The target is a bacterial ASCH domain-containing protein: MPMYRALSLKQPWANLIRDGHKTIETRTWATPYRGELLLCASKIPAISPFGCAVCLVELIDCQPMRTRDWAKACIAPYAPAFGWHLGNVRPVPPIPVVGTLKIFSVELPDLLILEESQVNQYQKPLVDIKQSHRR

The starting design is a 92-residue minibinder: QSLFIKYLREIAAMAAEEFRKNNGDKKIKSVTVIDDQGMAYIFEPDGDDPDEFKLVRIGPDPIDDADYEYYDAYDPDGNKLFDIKIRLPKDQ

This is the structural model for those sequences.
């Protein structure tokens, strides 16, 4: 089974990268790594899909955030921040992955690249709706 | 369109279904899904299907004098993911 270099992040930001809305990931730390990166969603928050692989990307560049970069990062500005510039987004099946800090390695079966219709099947909410009595 | 918006639309439909369990055929003006950042996604009924909703507004949760019923969406571990409010027409 192949080894993947992986990075864990919270939803909905993993979905925003998969869908092409977020092209810059942000961290308080930089990396010299360039190349393929498997993006995984942490278990919390449990916004579908979670606790799993989400998409493959190419990590193209990593540099300090510029003012114009924040719109592509889909997050309020903070400091210190490094922009991880991503490309070549390829959705993958939501195979369970337990993430750890920073870039980690994970052994997985060969990942199929999903079509948009197949991705849609994994967006179903796993939620319980309850009435509340707030004012 | 965005798959995340489709996800939220399904949550709105689930809340509408829960509303109907206690309210029968009362009409729904809108279903607002509110994330943990305070961003509100306002859905309105789309046609005759009671489970079809369309996104009509994204923005801060409006302050108004409308009649609401309130709901919460929980993950499988019991953590709240969204606040939800369902707007009724005033003369129902």
């Amino acid at each position: 089974m192949p080894m993947y270099r992986a990075l864990s992040l919270k939803q909905p930001w993993a979905n925003l990268i998969r869908d092409g809305h977020k092209t810059i990931e942000t961290r308080t730390w930089a990396t010299p790594y360039r190349g393929e990166l498997l993006l995984c969603a942490s278990k919390i928050p449990a916004i579908s899909p979670f606790g799993c692989a989400v998409c493959l990307v190419e990590l193209i560049d990593c540099q300090p955030m510029r003012t114009r970069d924040w719109a592509k990062a889909c997050i309020a500005p903070y400091a210190p921040a490094f922009g991880w510039h991503l490309g070549n987004v390829r959705p993958v099946p939501p195979i369970p992955v337990v993430g750890t800090l920073k870039i980690f390695s994970v052994e997985l079966p060969d990942l199929l690249i999903l079509e948009e219709s197949q991705v849609n099947q994994y967006q179903k909410p796993l939620v319980d709706i309850k009435q509340s009595h707030r004012r | 369109q965005s798959l995340f918006i489709k996800y939220l639309r399904e949550i709105a439909a689930m809340a509408a279904e829960e509303f109907r369990k206690n309210n029968g055929d009362k009409k729904i003006k809108s279903v607002t899904v509110i994330d943990d950042q305070g961003m509100a996604y306002i859905f309105e009924p789309d046609g005759d299907d009671p489970d079809e909703f369309k996104l009509v507004r994204i923005g801060p949760d409006p302050i108004d004098d409308a009649d609401y019923e309130y709901y919460d969406a929980y993950d499988p571990d019991g953590n709240k993911l969204f606040d939800i409010k369902i707007r009724l027409p005033k003369d129902q």

The site spans three parts of the target: a helix and loop from Pro12 to His21, a loop from Lys43 to Phe50, and the stretch from Glu116 to Arg135, which includes a short strand. Nothing here is measured; every structure and outcome is a computed prediction. Each round mutates the incumbent, the best binder so far, and only mutations that improve on it are kept.

Q: Ala73 sits on the binder's fourth strand, with unknown contacts because the starting design has no reliable pose. Is Ala73Glu likely to harm binding?

A: Yes, it is predicted to be harmful. The variant also lacks a dependable pose, so contacts cannot explain why.

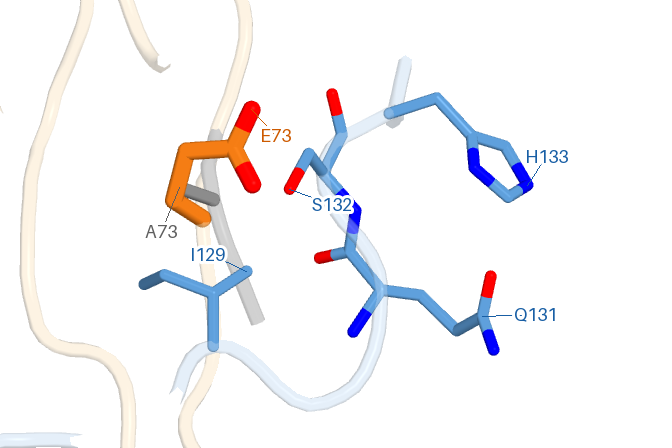
Ala73Glu near target Ile129 and Gln131, with the old binder laid onto the new pose (old side chain gray, new orange, target blue). In every panel, a dashed line is a polar contact in that particular model; the text counts only contacts that most of the models share.

Q: Ala15 lies in the first helix, its partners unknown. With Ala15Met, does the binder become less sticky toward the target?

A: Yes, it is predicted to be less sticky. The binder's placement stays uncertain, and so does the cause.

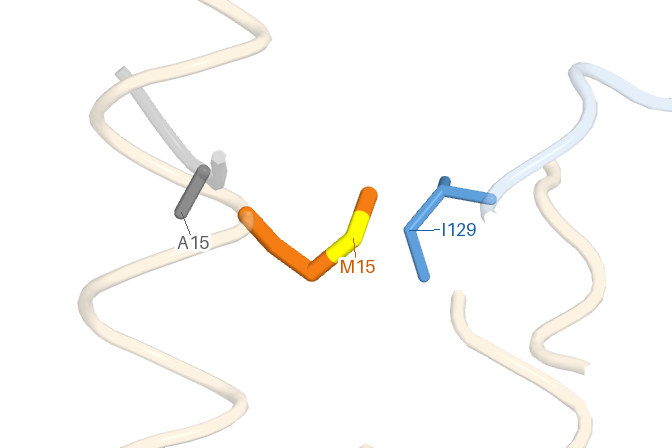
Ala15Met with target Ile129.

Q: Back on the fourth strand, does the larger, nonpolar side chain of Ala73Leu weaken the interaction?

A: Yes, the modelled interaction weakens, again with no trustworthy pose to interpret.

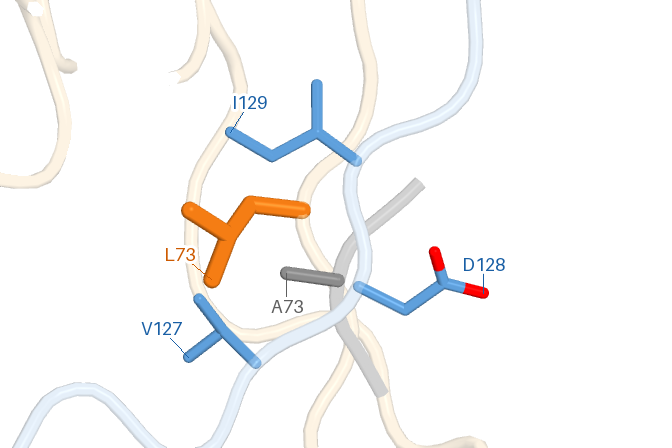
Ala73Leu with target Val127, Asp128 and Ile129.

Q: Tyr71, on the same strand, has no established partners either. Is it correct to say that Tyr71Trp outperforms the incumbent?

A: Incorrect; predicted binding is on par. The larger ring leaves the pose unresolved, and tyrosine stays.

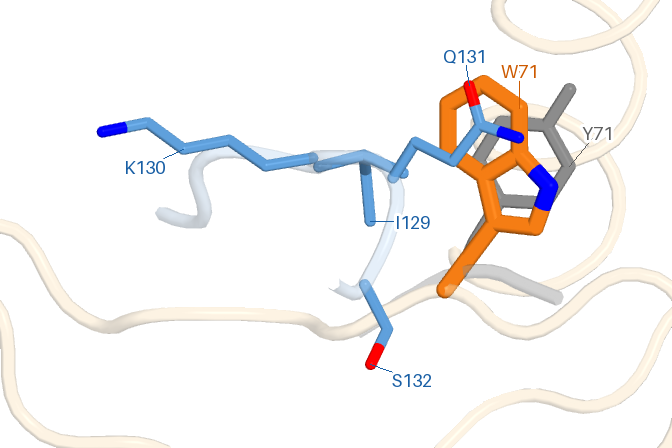
Tyr71Trp with target Ile129 through Ser132.

Q: Does Ala73Pro, which puts proline into that strand, show enhanced affinity over the incumbent?

A: No, predicted affinity is diminished, and no clear pose emerges. Proline suits strands poorly, but glutamate and leucine also lose here, so the position may simply prefer a small residue like alanine.

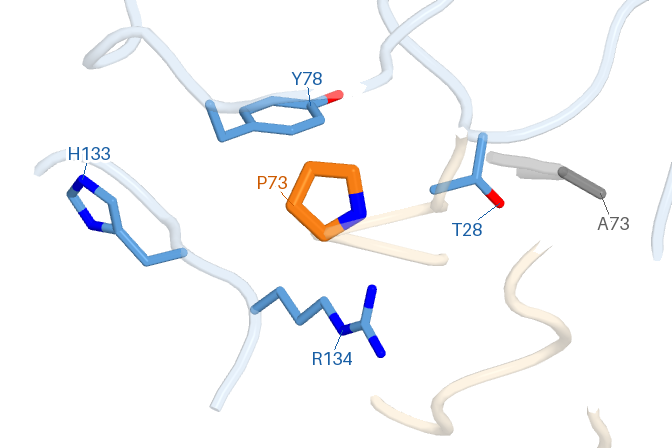
Ala73Pro near target Thr28, Tyr78, His133 and Arg134, with the old binder laid onto the new pose.

Q: Asp75 and Lys90 are binder loop residues with undetermined contacts. Is Asp75Gly/Lys90Asp predicted to strengthen or weaken binding?

A: It is predicted to strengthen binding greatly and becomes the incumbent. A credible pose appears, in which Gly75 grazes target Leu126 and Asp90 has no consistent partner. Glycine may let its loop fit against a nonpolar surface without burying a charge, but neither mutation is tested alone, so the credit belongs to the pair.

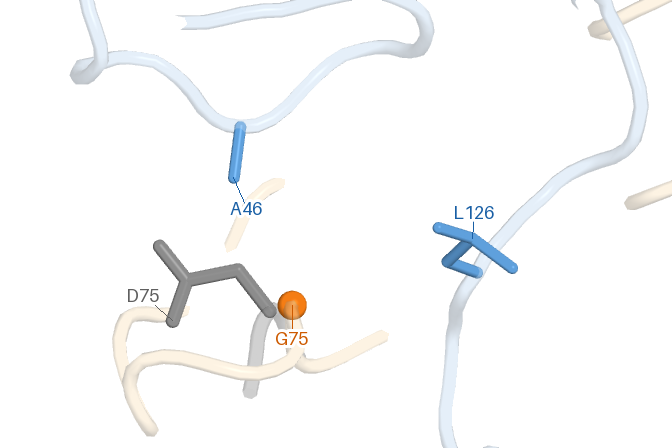
Asp75Gly with target Ala46 and Leu126.

Q: Binder loop residue Asp77 lightly brushes target Ile44 and Ala46. Is Asp77Glu likely to harm binding?

A: Yes, the predicted harm is large, and the pose becomes unreliable. The longer side chain may push its negative charge further into a nonpolar patch.

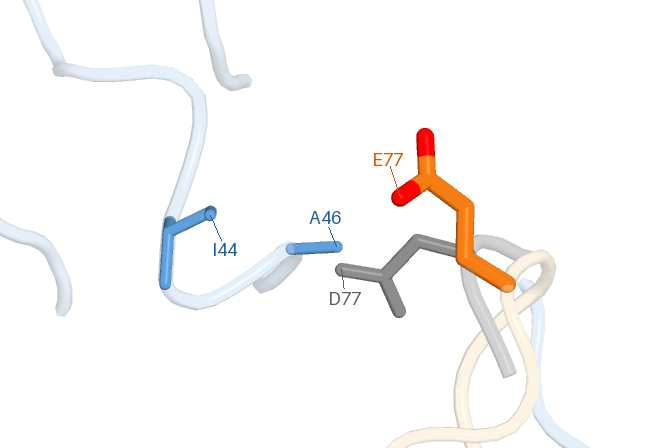
Asp77Glu with target Ile44 and Ala46.

Q: Ile11, in the first helix, rests against target Pro125 and Val127. Does Ile11Leu make the binder less sticky?

A: Yes, it is predicted to be less sticky, with no firm placement. The two side chains are isomers, which suggests that this contact depends on shape as well as hydrophobicity.

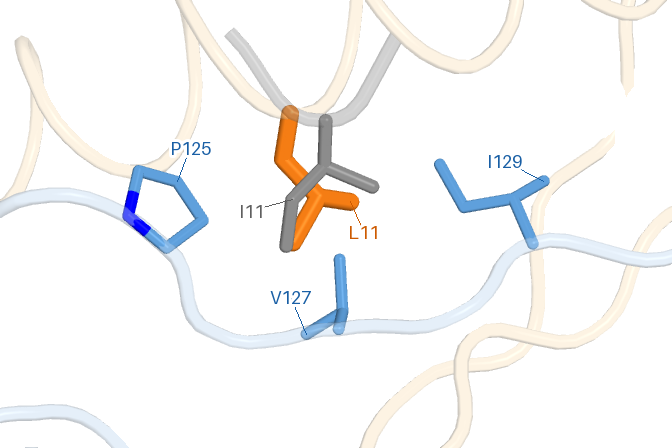
Ile11Leu with target Pro125, Val127 and Ile129.

Q: Leu81, on the fifth strand, lies against target Pro45, Ala46 and Ile47. Does Leu81Pro weaken the interaction?

A: Yes, the computed interaction weakens sharply and the pose is in doubt. Proline probably sacrifices leucine's fit against this loop and, lacking a backbone NH, may also disturb the strand.

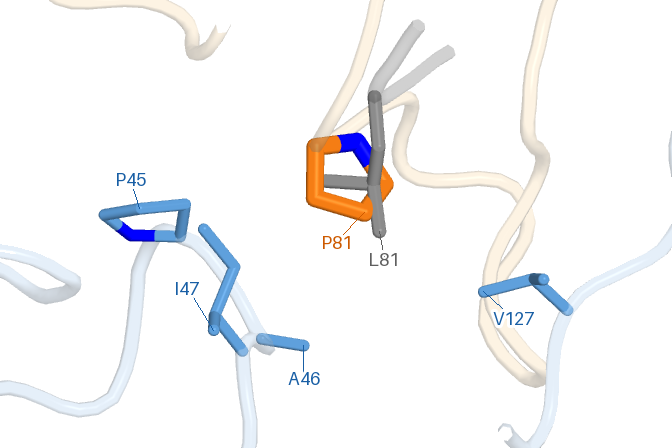
Leu81Pro with target Pro45, Ala46, Ile47 and Val127.

Q: The incumbent's Asp77 still just skims target Ile44 and Ala46. Is it correct to say that Asp77Tyr outperforms the incumbent?

A: Correct; it is predicted to bind better and is carried forward. Tyr77 contacts target Lys43, Ile44, Ala46 and Phe50. Elsewhere, binder Asn22 gains a hydrogen bond to target Gln131, and binder Ala73 meets target Val127. An uncharged aromatic ring probably suits this mostly nonpolar patch better than either acidic residue.

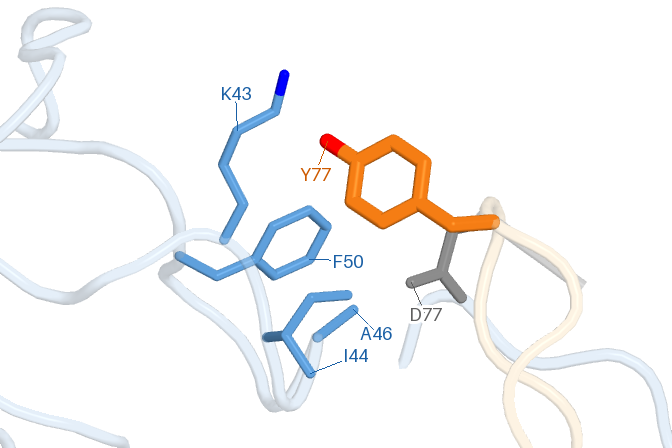
Asp77Tyr with target Lys43, Ile44, Ala46 and Phe50.

Q: Tyr7, in the first helix, nestles among target Ile47, Ser48, Lys124 and Pro125. Does Tyr7Gln show enhanced affinity over the incumbent?

A: No, predicted affinity is greatly diminished, and the binder cannot be placed reliably. The ring bridges two target loops, which the slimmer, more polar glutamine probably cannot do.

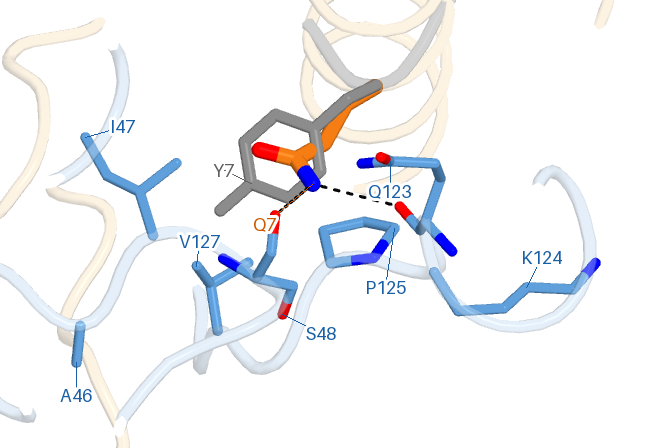
Tyr7Gln with target Ile47, Ser48, Lys124 and Pro125.

Q: Leu81, on the fifth strand, now touches target Pro45 and Ala46. Is Leu81Met predicted to strengthen or weaken binding?

A: It is predicted to weaken binding severely, leaving no dependable pose. Methionine is nonpolar and tolerated in strands, so its loss alongside proline's suggests that leucine's branched shape matters.

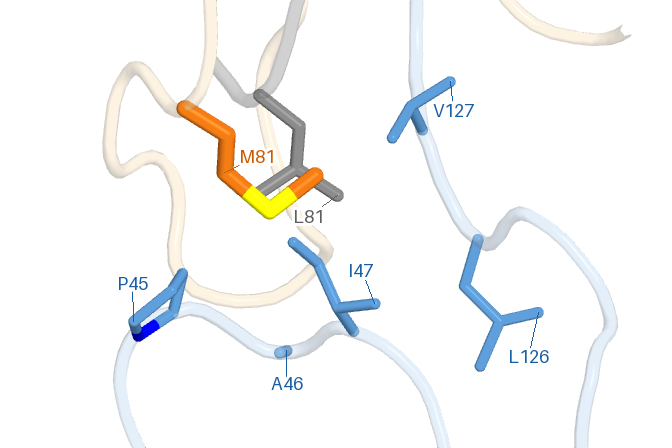
Leu81Met with target Pro45, Ala46 and Ile47.

Q: On the fourth strand, Tyr70 forms a backbone hydrogen bond with target Ser132 and touches target Arg135, while binder Asp72 pairs backbones with target Lys130. Is Tyr70Met/Asp72Leu likely to harm binding?

A: Yes, it is predicted to be very harmful, and the pose turns uncertain. Both new residues could form the same backbone bonds, so any disruption of strand pairing is presumably indirect. This round cannot assign blame to either mutation.

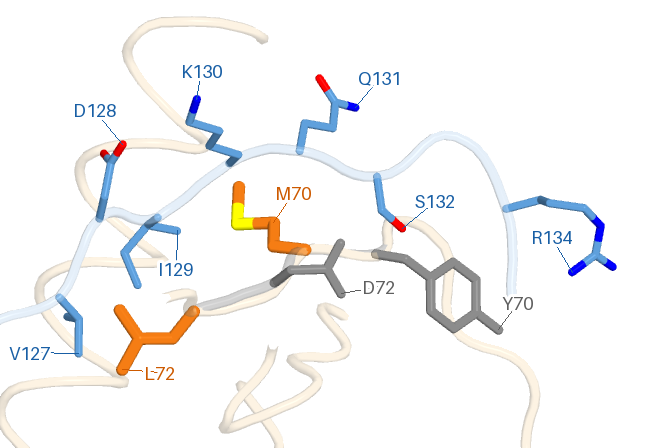
Tyr70Met/Asp72Leu laid onto the earlier design's pose, with target Val127 through Ser132.

Q: Leu3, early in the first helix, presses against target Asp19, Val119 and Gln123. With Leu3Ala, does the binder become less sticky?

A: No, it is predicted to be far stickier and becomes the incumbent. Ala3 still touches target Gln123, and its backbone hydrogen bonds to target Asp19. Binder Ser2 gains hydrogen bonds to target Asp19 and His21, and binder Phe4 reaches target Asn15, though binder Lys6 loses its hydrogen bond to target Asn120. The smaller side chain probably lets the tip of the helix settle closer to the target.

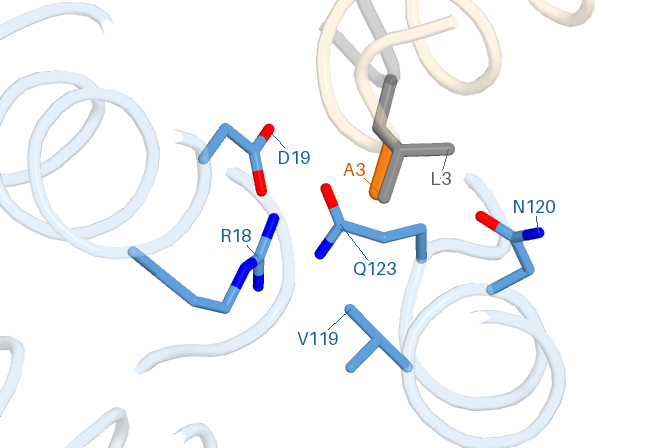
Leu3Ala with target Asp19, Val119, Asn120 and Gln123.

Q: Asp83, on the fifth strand, makes no lasting contact with the target. Does Asp83Asn weaken the interaction?

A: No, the predicted interaction is essentially unaffected, and aspartate stays. Asn83 finds no regular partner either, which probably explains why removing the charge matters little.

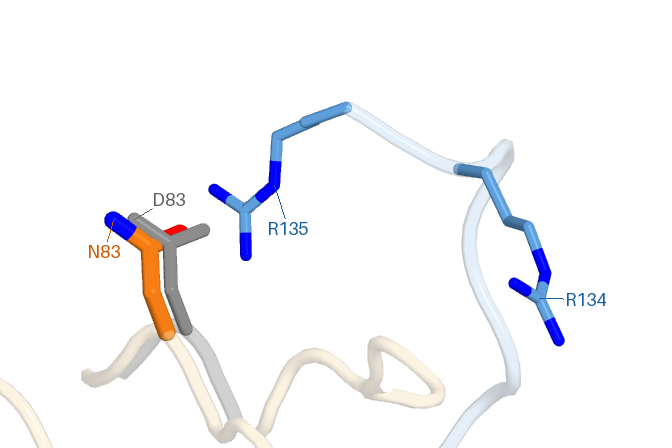
Asp83Asn with target Arg134 and Arg135.

Q: Binder loop residue Pro76 tucks against target Ala46, Phe50 and Leu126. Is it correct to say that Pro76Val outperforms the incumbent?

A: Incorrect; it is predicted to underperform by a wide margin, with no settled pose. Valine is also nonpolar and similar in size, so proline's ring probably matters by shaping the loop that presents binder Tyr77.

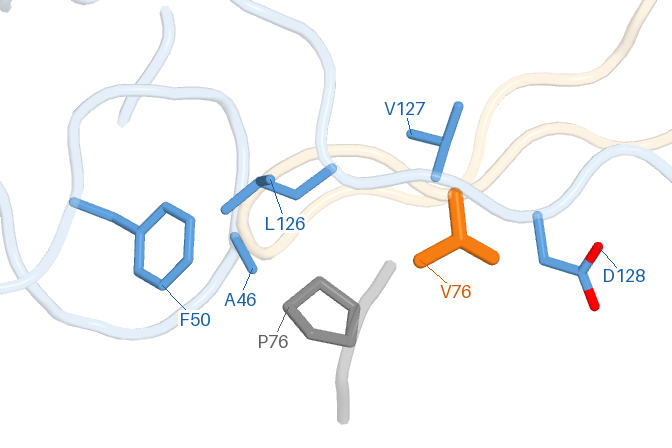
Pro76Val laid onto the earlier design's pose, with target Ala46, Phe50 and Leu126.

The best design overall is Leu3Ala/Asp75Gly/Asp77Tyr/Lys90Asp, which has a confidently modelled interface and is predicted to bind far better than the start: QSAFIKYLREIAAMAAEEFRKNNGDKKIKSVTVIDDQGMAYIFEPDGDDPDEFKLVRIGPDPIDDADYEYYDAYGPYGNKLFDIKIRLPDDQ

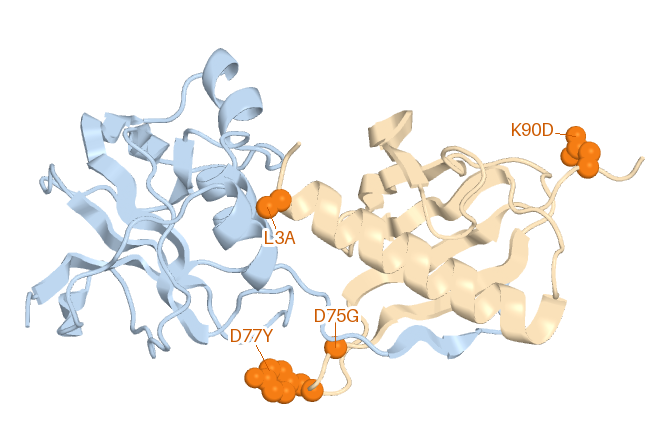
The final complex, with the target pale blue, the binder pale orange and the side chains that differ from the start as orange spheres.

Against this target, the predictions favor a binder that pairs with the short strand and covers the neighboring nonpolar loops. Binder Tyr70, Asp72 and Tyr74 form backbone hydrogen bonds with target Ser132, Lys130 and Asp128, respectively. The target patch around Ile44, Ala46, Ile47 and Phe50 favors proline at binder position 76, an aromatic ring at 77 and leucine at 81. Glycine at 75 and aspartate at 90 are supported only as a pair.

Along the binder's first helix, the predictions favor tyrosine at 7 to bridge two target loops, and isoleucine at 11 against target Pro125 and Val127. They also favor a small residue at 3, which appears to let the helix tip hydrogen bond to target Asp19 and His21.

The predictions disfavor an acidic residue at binder position 77, glutamine at 7, proline at 81 and the Tyr70Met/Asp72Leu pair. Replacing Ala15 or Ala73 also loses, though that evidence comes from designs without reliable poses. Even mild nonpolar swaps at 11, 76 and 81 reduce predicted binding, so this surface appears to need side chains of matching shape as well as matching chemistry.